Engineer: The target is the periplasmic nitrate reductase chaperone NapD from Zhouia amylolytica.

Target sequence: MPIISYLAHPYKGKKDNLVQEILRVKGCEVIPAQNEELLIVVTETSSKQEEEILKAKLDAIPSMKLLTMVSGFETPID

Starting nanobody, numbered sequentially: QVQLVESGGGLVQAGGSLRLSCAASGFTSDNYAVRWYRQAPGKEREWVAAIYGGDGTIYYADSVKGRFTISRDNAKNTVYLQMNSLKPEDTAVYYCNVRVSLLFGPAVDYWGQGTQVTVSA

Predicted structure:
């Protein structure tokens, strides 16, 4: 199961909106950085194909300026 | 590779309507969003509306919600922005944008040349 961390950069003034939009996407955790205009997003999916779809949904959010992968690894499927 | 052509801009009186078109080609998957932005003179470019290619999820900016409608014709690879109840403050160059998602990298943005919309009082 892929677990991937991203840095998500919202457009100016859109941090709270981006948090809310990411929370609507199943399979995501969001951790807003204090005093910065960025978020940590952690995804857990069951396959590479599912991760592709999830990332595309995140990239489509209008308040998302930039989404960059920081780390990723796979866990065994139970 | 990705090609974008906007059309449908023009001059219209306040309260009127226009429909913008964005014809887009060169895609290889549904992992993209088509977005409309606008830029008024002396202002920053602002997002207006978006539609996601995968599941058709639609988004609107608060300033246009209820007045503008985005839609897609997959057969023609064309996205429309129906603009009703236009106000002078809607005057801007409107840009079509396509954001293509990549699994292992930042999304890539493609921009059209823009179409002028002028709303007279």
């Amino acid at each position: 199961m892929p677990i991937i961390s991203y840095l998500a950069h919202p457009y100016k003034g859109k941090k709270d909106n981006l948090v809310q939009e990411i929370l609507r996407v199943k399979g995501c955790e969001v951790i807003p950085a204090q005093n910065e205009e960025l978020l940590i997003v952690v995804t857990e999916t069951s396959s590479k194909q599912e991760e592709e779809i999830l990332k595309a949904k995140l990239d489509a959010i209008p308040s998302m300026k930039l989404l960059t992968m920081v780390s990723g690894f796979e866990t065994p499927i139970d | 590779q990705v090609q974008l052509v906007e059309s449908g801009g023009g001059l219209v009186q306040a309260g009127g309507s226009l429909r913008l078109s964005c014809a887009a080609s060169g895609f290889t998957s549904d992992n993209y969003a088509v977005r409309w932005y606008r830029q008024a003179p002396g202002k920053e470019r602002e997002w207006v509306a978006a539609i996601y290619g995968g599941d058709g999820t639609i988004y609107y900016a608060d300033s246009v919600k209820g007045r503008f409608t985005i839609s897609r014709d997959n057969a023609k690879n064309t996205v429309y922005l129906q603009m009703n109840s236009l106000k002078p403050e809607d005057t801007a160059v409107y840009y079509c944008n396509v954001r293509v998602s990549l699994l292992f990298g930042p999304a890539v943005d493609y921009w059209g040349q823009g179409t002028q919309v002028t709303v007279s009082a």

All structures and binding outcomes here are computed predictions, not measurements.

The first mutant combines F104L and A107T. Binder Phe104 rests against target Lys48 and Met69, and binder Ala107 against target Asp59. What is the expected binding outcome?

Analyst: Predicted binding is much diminished. Thr107 hydrogen-bonds to target Asp59, but Leu104 only grazes its partners, and binder Gly105 and Pro106 lose their contacts. This stretch of CDR3 seems to loosen, though either mutation could be responsible.

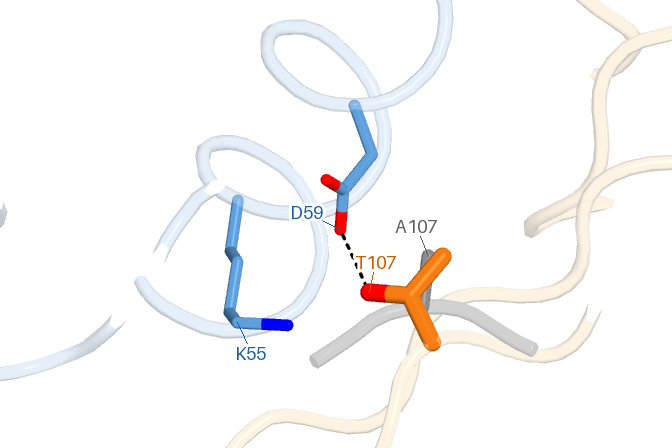
A107T beside target Lys55 and Asp59, with the old side chain gray, the new one orange and target residues blue. These views use one predicted model apiece and draw its polar contacts as dashes; the text follows the consensus of the predictions, so the two can differ.

Engineer: Binder Asp55, in CDR2, brushes target Lys57, while Ala107 meets target Asp59. In which direction do D55T and A107D push binding?

Analyst: Sharply downward, by prediction. No reliable bound arrangement emerges. Asp107 may repel target Asp59, but its effect isn't isolated.

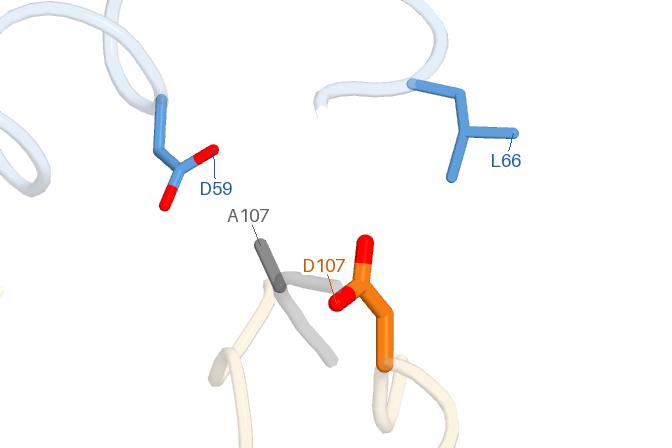
A107D overlaid on the earlier pose, with target Asp59 and Leu66.

Engineer: Ser101 in CDR3 touches target Ala56 and hydrogen-bonds to target Asp59. Is binding gained or reduced with S101N?

Analyst: Predicted binding is greatly reduced. The nanobody can't be placed with confidence. Asparagine is also polar, but perhaps too large for the space serine occupies.

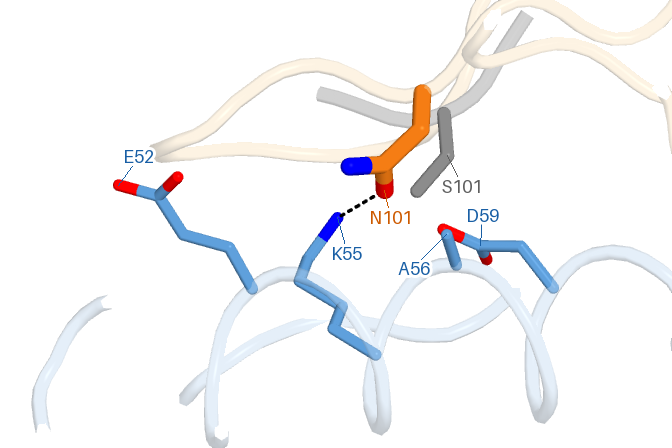
S101N with target Glu52, Lys55, Ala56 and Asp59.

Engineer: What should we expect from R35F with S101E? Binder Arg35 skims target Tyr11 and Pro62, and Ser101 bonds to target Asp59.

Analyst: Binding is predicted to be far weaker. There is no trustworthy pose to inspect. Glutamate would plausibly bring both bulk and like charge against target Asp59, and R35F may contribute.

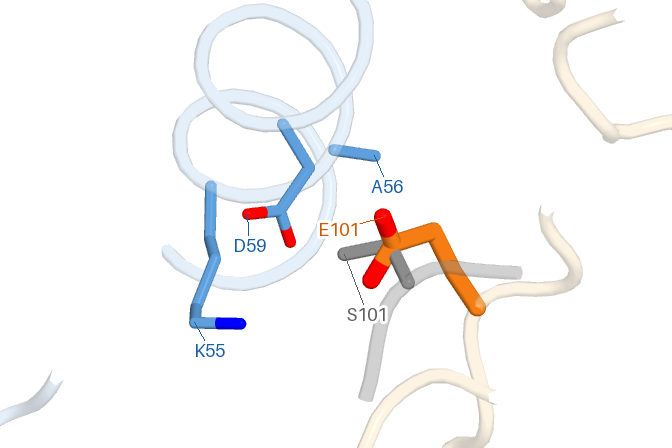
S101E overlaid on the earlier pose, with target Lys55, Ala56 and Asp59.

Engineer: Ala33 in CDR1 sits against target Ala60. Which way does A33I move binding?

Analyst: Steeply downward in the prediction, with no dependable pose. Facing alanines allow a close approach to the target helix, which a branched isoleucine probably obstructs.

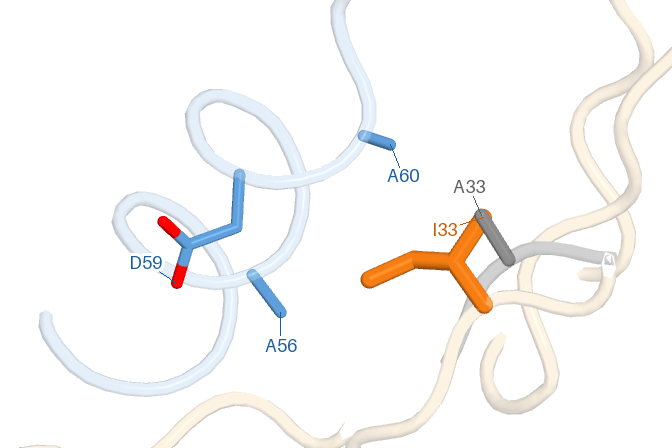
A33I with target Ala56, Asp59 and Ala60.

Engineer: S101Y replaces the serine beside target Ala56 and Asp59 with another hydroxyl-bearing residue. Is binding gained or reduced?

Analyst: Heavily reduced, as modelled, and the complex is uncertain. Tyrosine carries its hydroxyl beyond a large ring, so it likely can't reproduce serine's short reach.

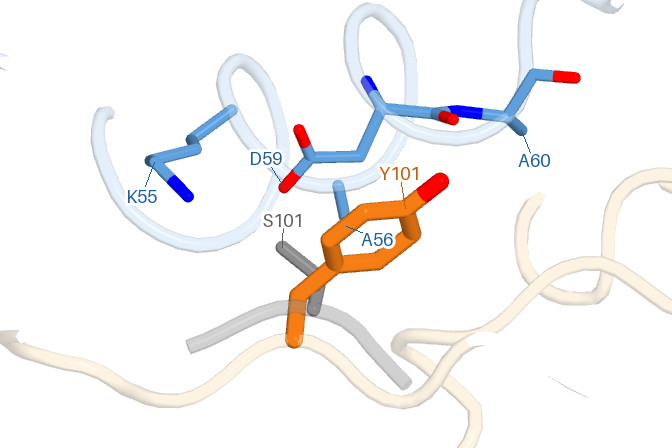
S101Y overlaid on the earlier pose, with target Lys55, Ala56, Asp59 and Ala60.

Engineer: In CDR2, Tyr52 covers target Ala56, Lys57 and Ala60, and Tyr59 leans on target Pro62. What is expected of Y52L with Y59I?

Analyst: Diminished binding is expected. Ile59 still reaches Pro62, but Leu52 loses Ala56. Binder Asn31 and Ala33 also leave the helix, although binder Arg35 gains a hydrogen bond to the target Ala60 backbone. Broad rings may cover this surface better than branched chains.

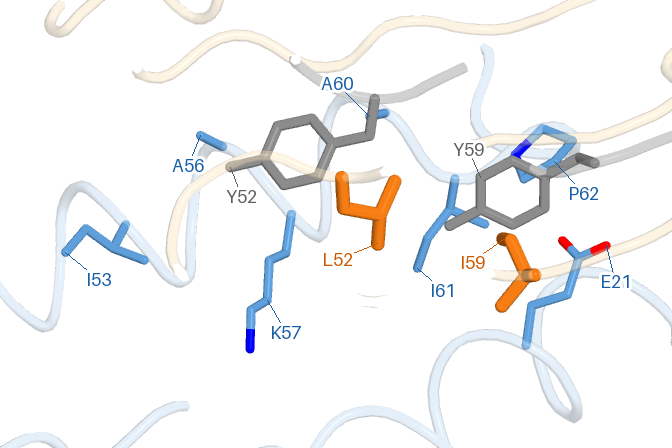
Y52L and Y59I with target residues including Ala56, Lys57, Ala60 and Pro62.

Engineer: Suppose Y52L comes with A107M, changing the binder residues that meet target Ala56, Lys57, Ala60 and Asp59. Where does binding go?

Analyst: Far downward, according to the prediction. No convincing pose forms. Losing the ring and crowding target Asp59 with methionine are both possible causes.

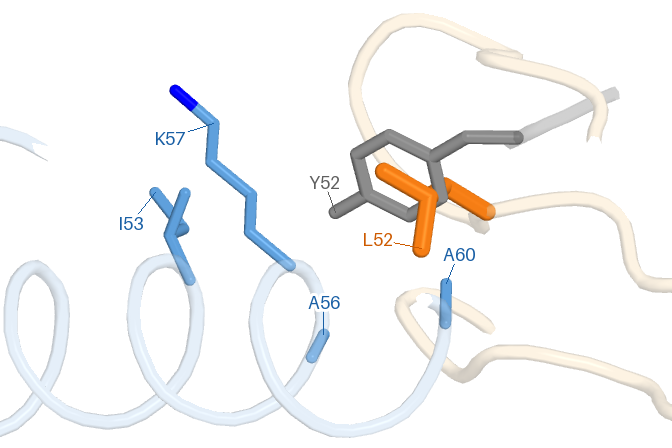
Y52L with target Ile53, Ala56, Lys57 and Ala60.

Engineer: Arg99 in CDR3 touches target Asp59 and hydrogen-bonds to the backbone of target Met64 and Lys65. Binder Tyr52 lies along the helix. Do Y52W and R99W gain or reduce binding?

Analyst: They greatly reduce predicted binding, leaving the placement unresolved. Tryptophan lacks arginine's charge and flexible reach toward the backbone, and a larger ring at 52 might also fit poorly.

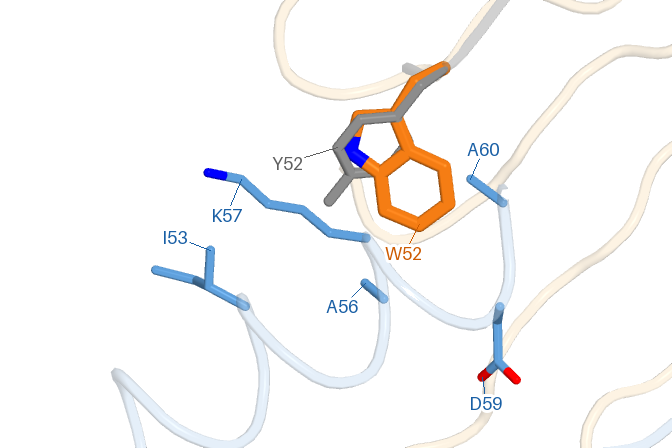
Y52W overlaid on the earlier pose, with target Ile53, Ala56, Lys57, Asp59 and Ala60.

Engineer: The starting design is still the running best. F104Y adds a hydroxyl to the ring touching target Lys48 and Met69. What is the expected outcome?

Analyst: Predicted binding improves, making this the running best. Tyr104 lies against Lys48, with no steady Met69 contact here. A polar tip may suit the charged neighborhood, but no new hydrogen bond appears to explain the gain.

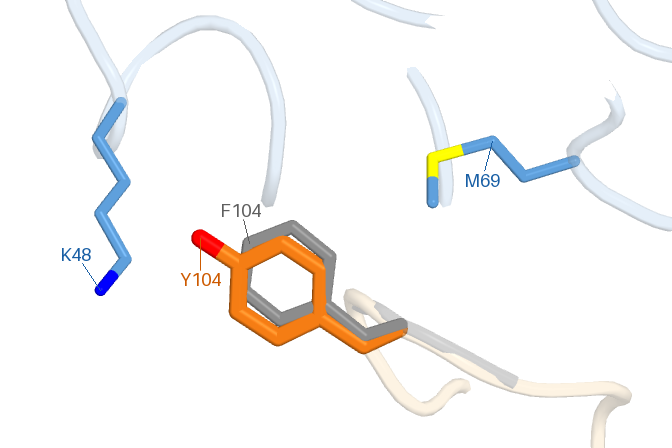
F104Y with target Lys48 and Met69.

Engineer: On that background, which way do Y59W and A107N push binding? Binder Tyr59 contacts target Pro62, and Ala107 contacts target Asp59.

Analyst: Downward, as computed, so neither is kept. Trp59 spreads over target Ala60, Ile61 and Pro62 and hydrogen-bonds to target Glu21, while Asn107 bonds to target Asp59. However, binder Pro106 comes off target Leu66. The added contacts may not repay a disturbed CDR3.

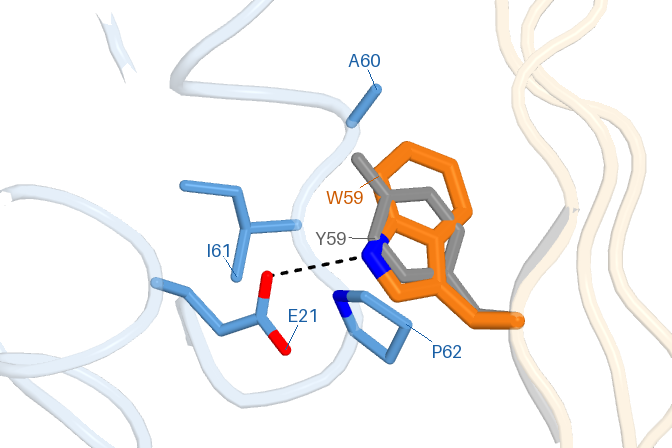
Y59W with target Glu21, Ala60, Ile61 and Pro62.

Engineer: Gly53 in CDR2 has no lasting contact with the target. Is binding gained or reduced with G53I?

Analyst: Gained, in the prediction, and G53I joins F104Y in the running best. Ile53 makes no steady contact either, so the contacts don't explain it. Replacing a flexible glycine might steady the loop.

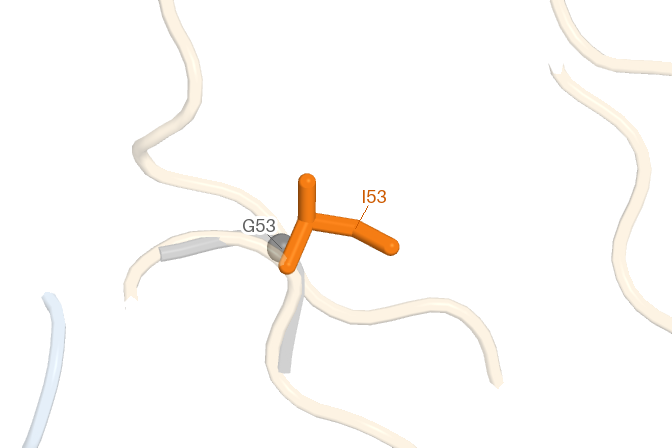
G53I, with no target residue near enough to draw.

Engineer: What is expected of S101N on this newer background, where the serine still meets target Ala56 and Asp59?

Analyst: Predicted binding is much poorer. Asn101 keeps Ala56 but loses both packing and hydrogen bonding with Asp59, and binder Leu103 slips off target Glu51. As a lone mutation, it supports the idea that serine's fit matters.

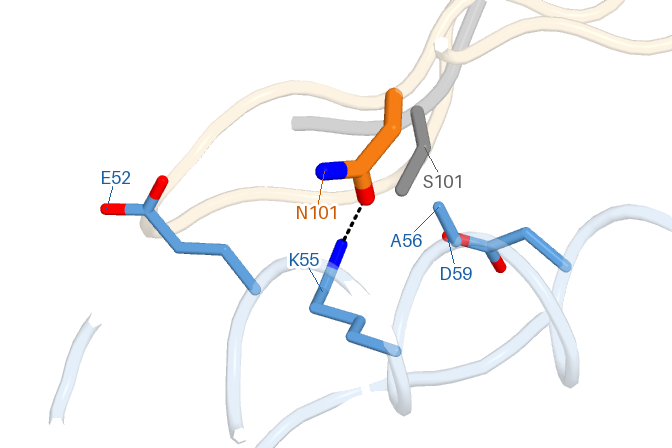
S101N beside target Glu52, Lys55, Ala56 and Asp59.

Engineer: Leu103 in CDR3 nestles against target Lys48, Glu51 and Glu52, and binder Tyr52 against target Ala56, Lys57 and Ala60. In which direction do Y52K and L103H take binding?

Analyst: Strongly downward, by prediction. His103 hydrogen-bonds to Glu52 but loses Glu51. Binder Lys52 no longer touches target Lys57, and a salt bridge from binder Asp55 to Lys57 disappears, as do the helix contacts of binder Asn31 and Ala33. Repulsion between the lysines could be part of the cause.

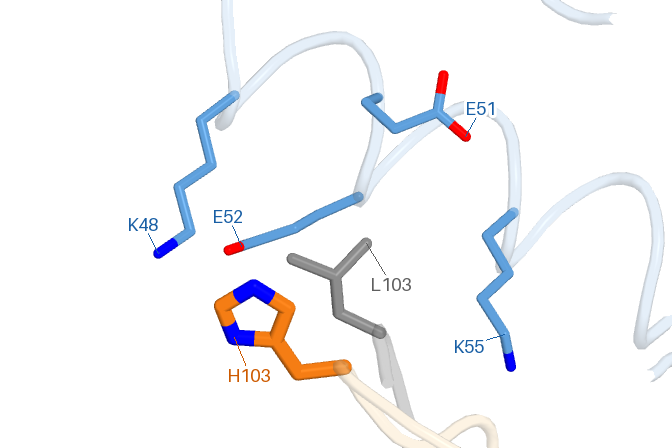
L103H with target Lys48, Glu51, Glu52 and Lys55.

Engineer: Ala50 in CDR2 grazes target Pro62, while Ser101 engages target Ala56 and Asp59. Is binding gained or reduced with A50V and S101H?

Analyst: Greatly reduced, as modelled. His101 retains a hydrogen bond to Asp59 and Val50 skims target Ala60, but binder Asn31 and Tyr52 lose Ala56, and binder Ala33 loses Ala60. The extra bulk seems to shift the nanobody on the helix, so that hydrogen bond alone appears insufficient.

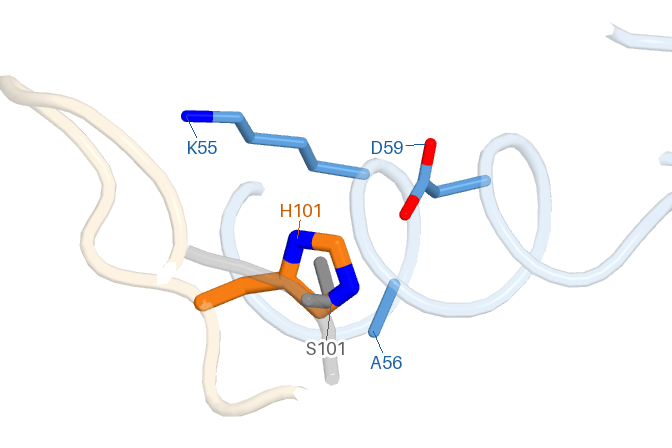
S101H with target Lys55, Ala56 and Asp59.

Engineer: Ser29 in CDR1 has no steady target contact, and Gly105 in CDR3 hydrogen-bonds through its backbone to target Lys55. What is the likely outcome of S29T with G105Q?

Analyst: Binding is predicted to improve, and both enter the running best. Gln105 keeps the backbone bond, and Thr29 finds no stable partner. The contacts offer no explanation, and neither mutation can be credited alone.

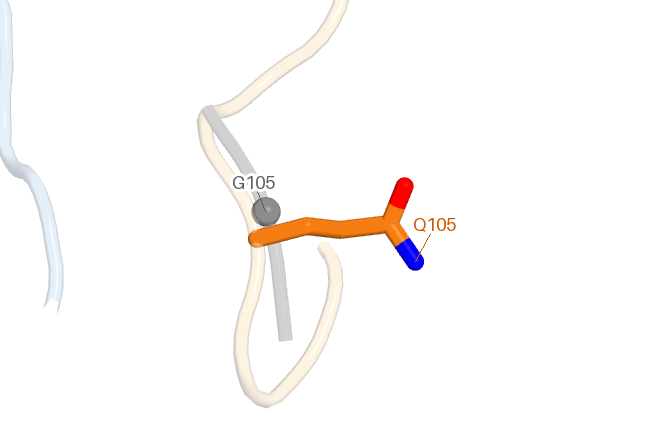
G105Q, with no target residue close enough to show.

Engineer: Asn31 in CDR1 touches target Ala56. Binder Arg99 now bonds to the backbone of target Asp59, Met64 and Lys65. Which way do N31L and R99K push binding?

Analyst: Upward, in the prediction, so both are carried forward. Leu31 reaches target Glu52 and Ile53 as well as Ala56. Lys99 keeps the bonds to Asp59 and Met64 but gives up Lys65. Wider nonpolar packing with the positive charge preserved is a plausible reason, though the effects aren't separated.

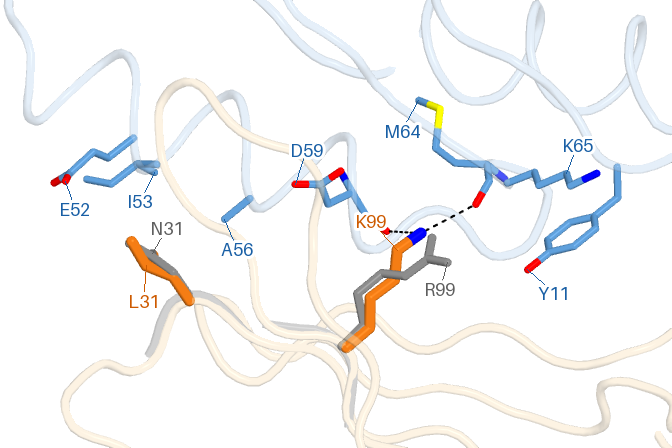
R99K and N31L with target residues including Glu52, Ile53, Ala56, Asp59, Met64 and Lys65.

Engineer: Leu102 in CDR3 hydrogen-bonds through its backbone to target Lys55. Is binding gained or reduced with L102Y?

Analyst: Neither; predicted binding is about the same, and the running best keeps leucine. Tyr102 makes the same backbone bond, which probably depends little on the side chain.

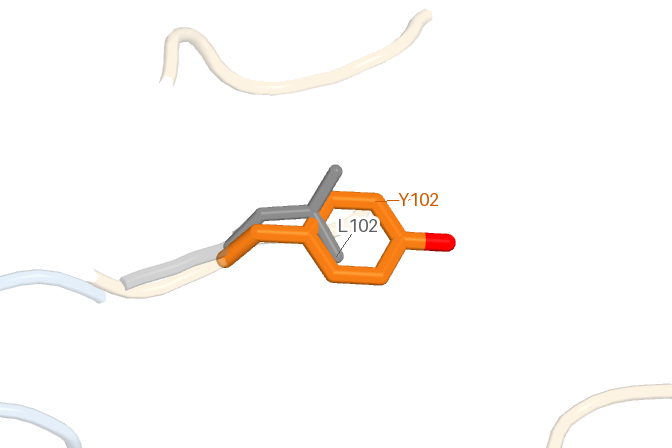
L102Y, with no target residue near enough to draw.

Engineer: Which design is best overall?

Analyst: The one carrying S29T, N31L, G53I, R99K, F104Y and G105Q. It is predicted to bind far better than the start, with a confidently modelled interface.

Final sequence: QVQLVESGGGLVQAGGSLRLSCAASGFTTDLYAVRWYRQAPGKEREWVAAIYIGDGTIYYADSVKGRFTISRDNAKNTVYLQMNSLKPEDTAVYYCNVKVSLLYQPAVDYWGQGTQVTVSA

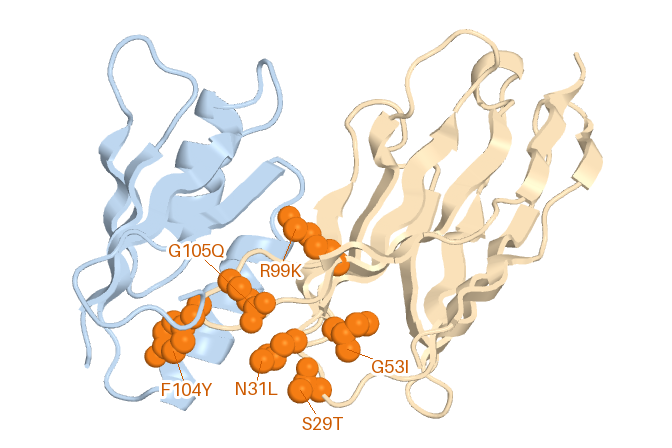
The final complex, with the target pale blue, the binder pale orange and side chains that differ from the start as orange spheres.

Engineer: What does this target want from a binder?

Analyst: The predictions favor a close fit along the target helix from Lys48 to Ala60. Small binder residues suit the center, with Ala33 against target Ala60 and Ser101 bonded to target Asp59 and the Ala56 backbone.

Around them, the predictions favor nonpolar and aromatic side chains. Binder Leu31, Tyr52 and Leu103 cover the helix, binder Trp47 and Tyr59 meet target Pro62, and binder Tyr104 rests on target Met69 in the final complex. Polar contacts complete the fit: binder Lys99 reaches the target backbone at Asp59 and Met64, binder Asp55 pairs with target Lys57, and the binder backbone at 102 and 105 holds target Lys55. Binder Ile53 is favored too, despite lacking a steady contact.

The predictions argue most clearly against enlarging binder Ala33 or Ser101. Every mutant replacing binder Tyr52, Tyr59 or Ala107 also fares worse, though each carries a second mutation. Extra hydrogen bonds appear to be a poor trade when existing packing is lost.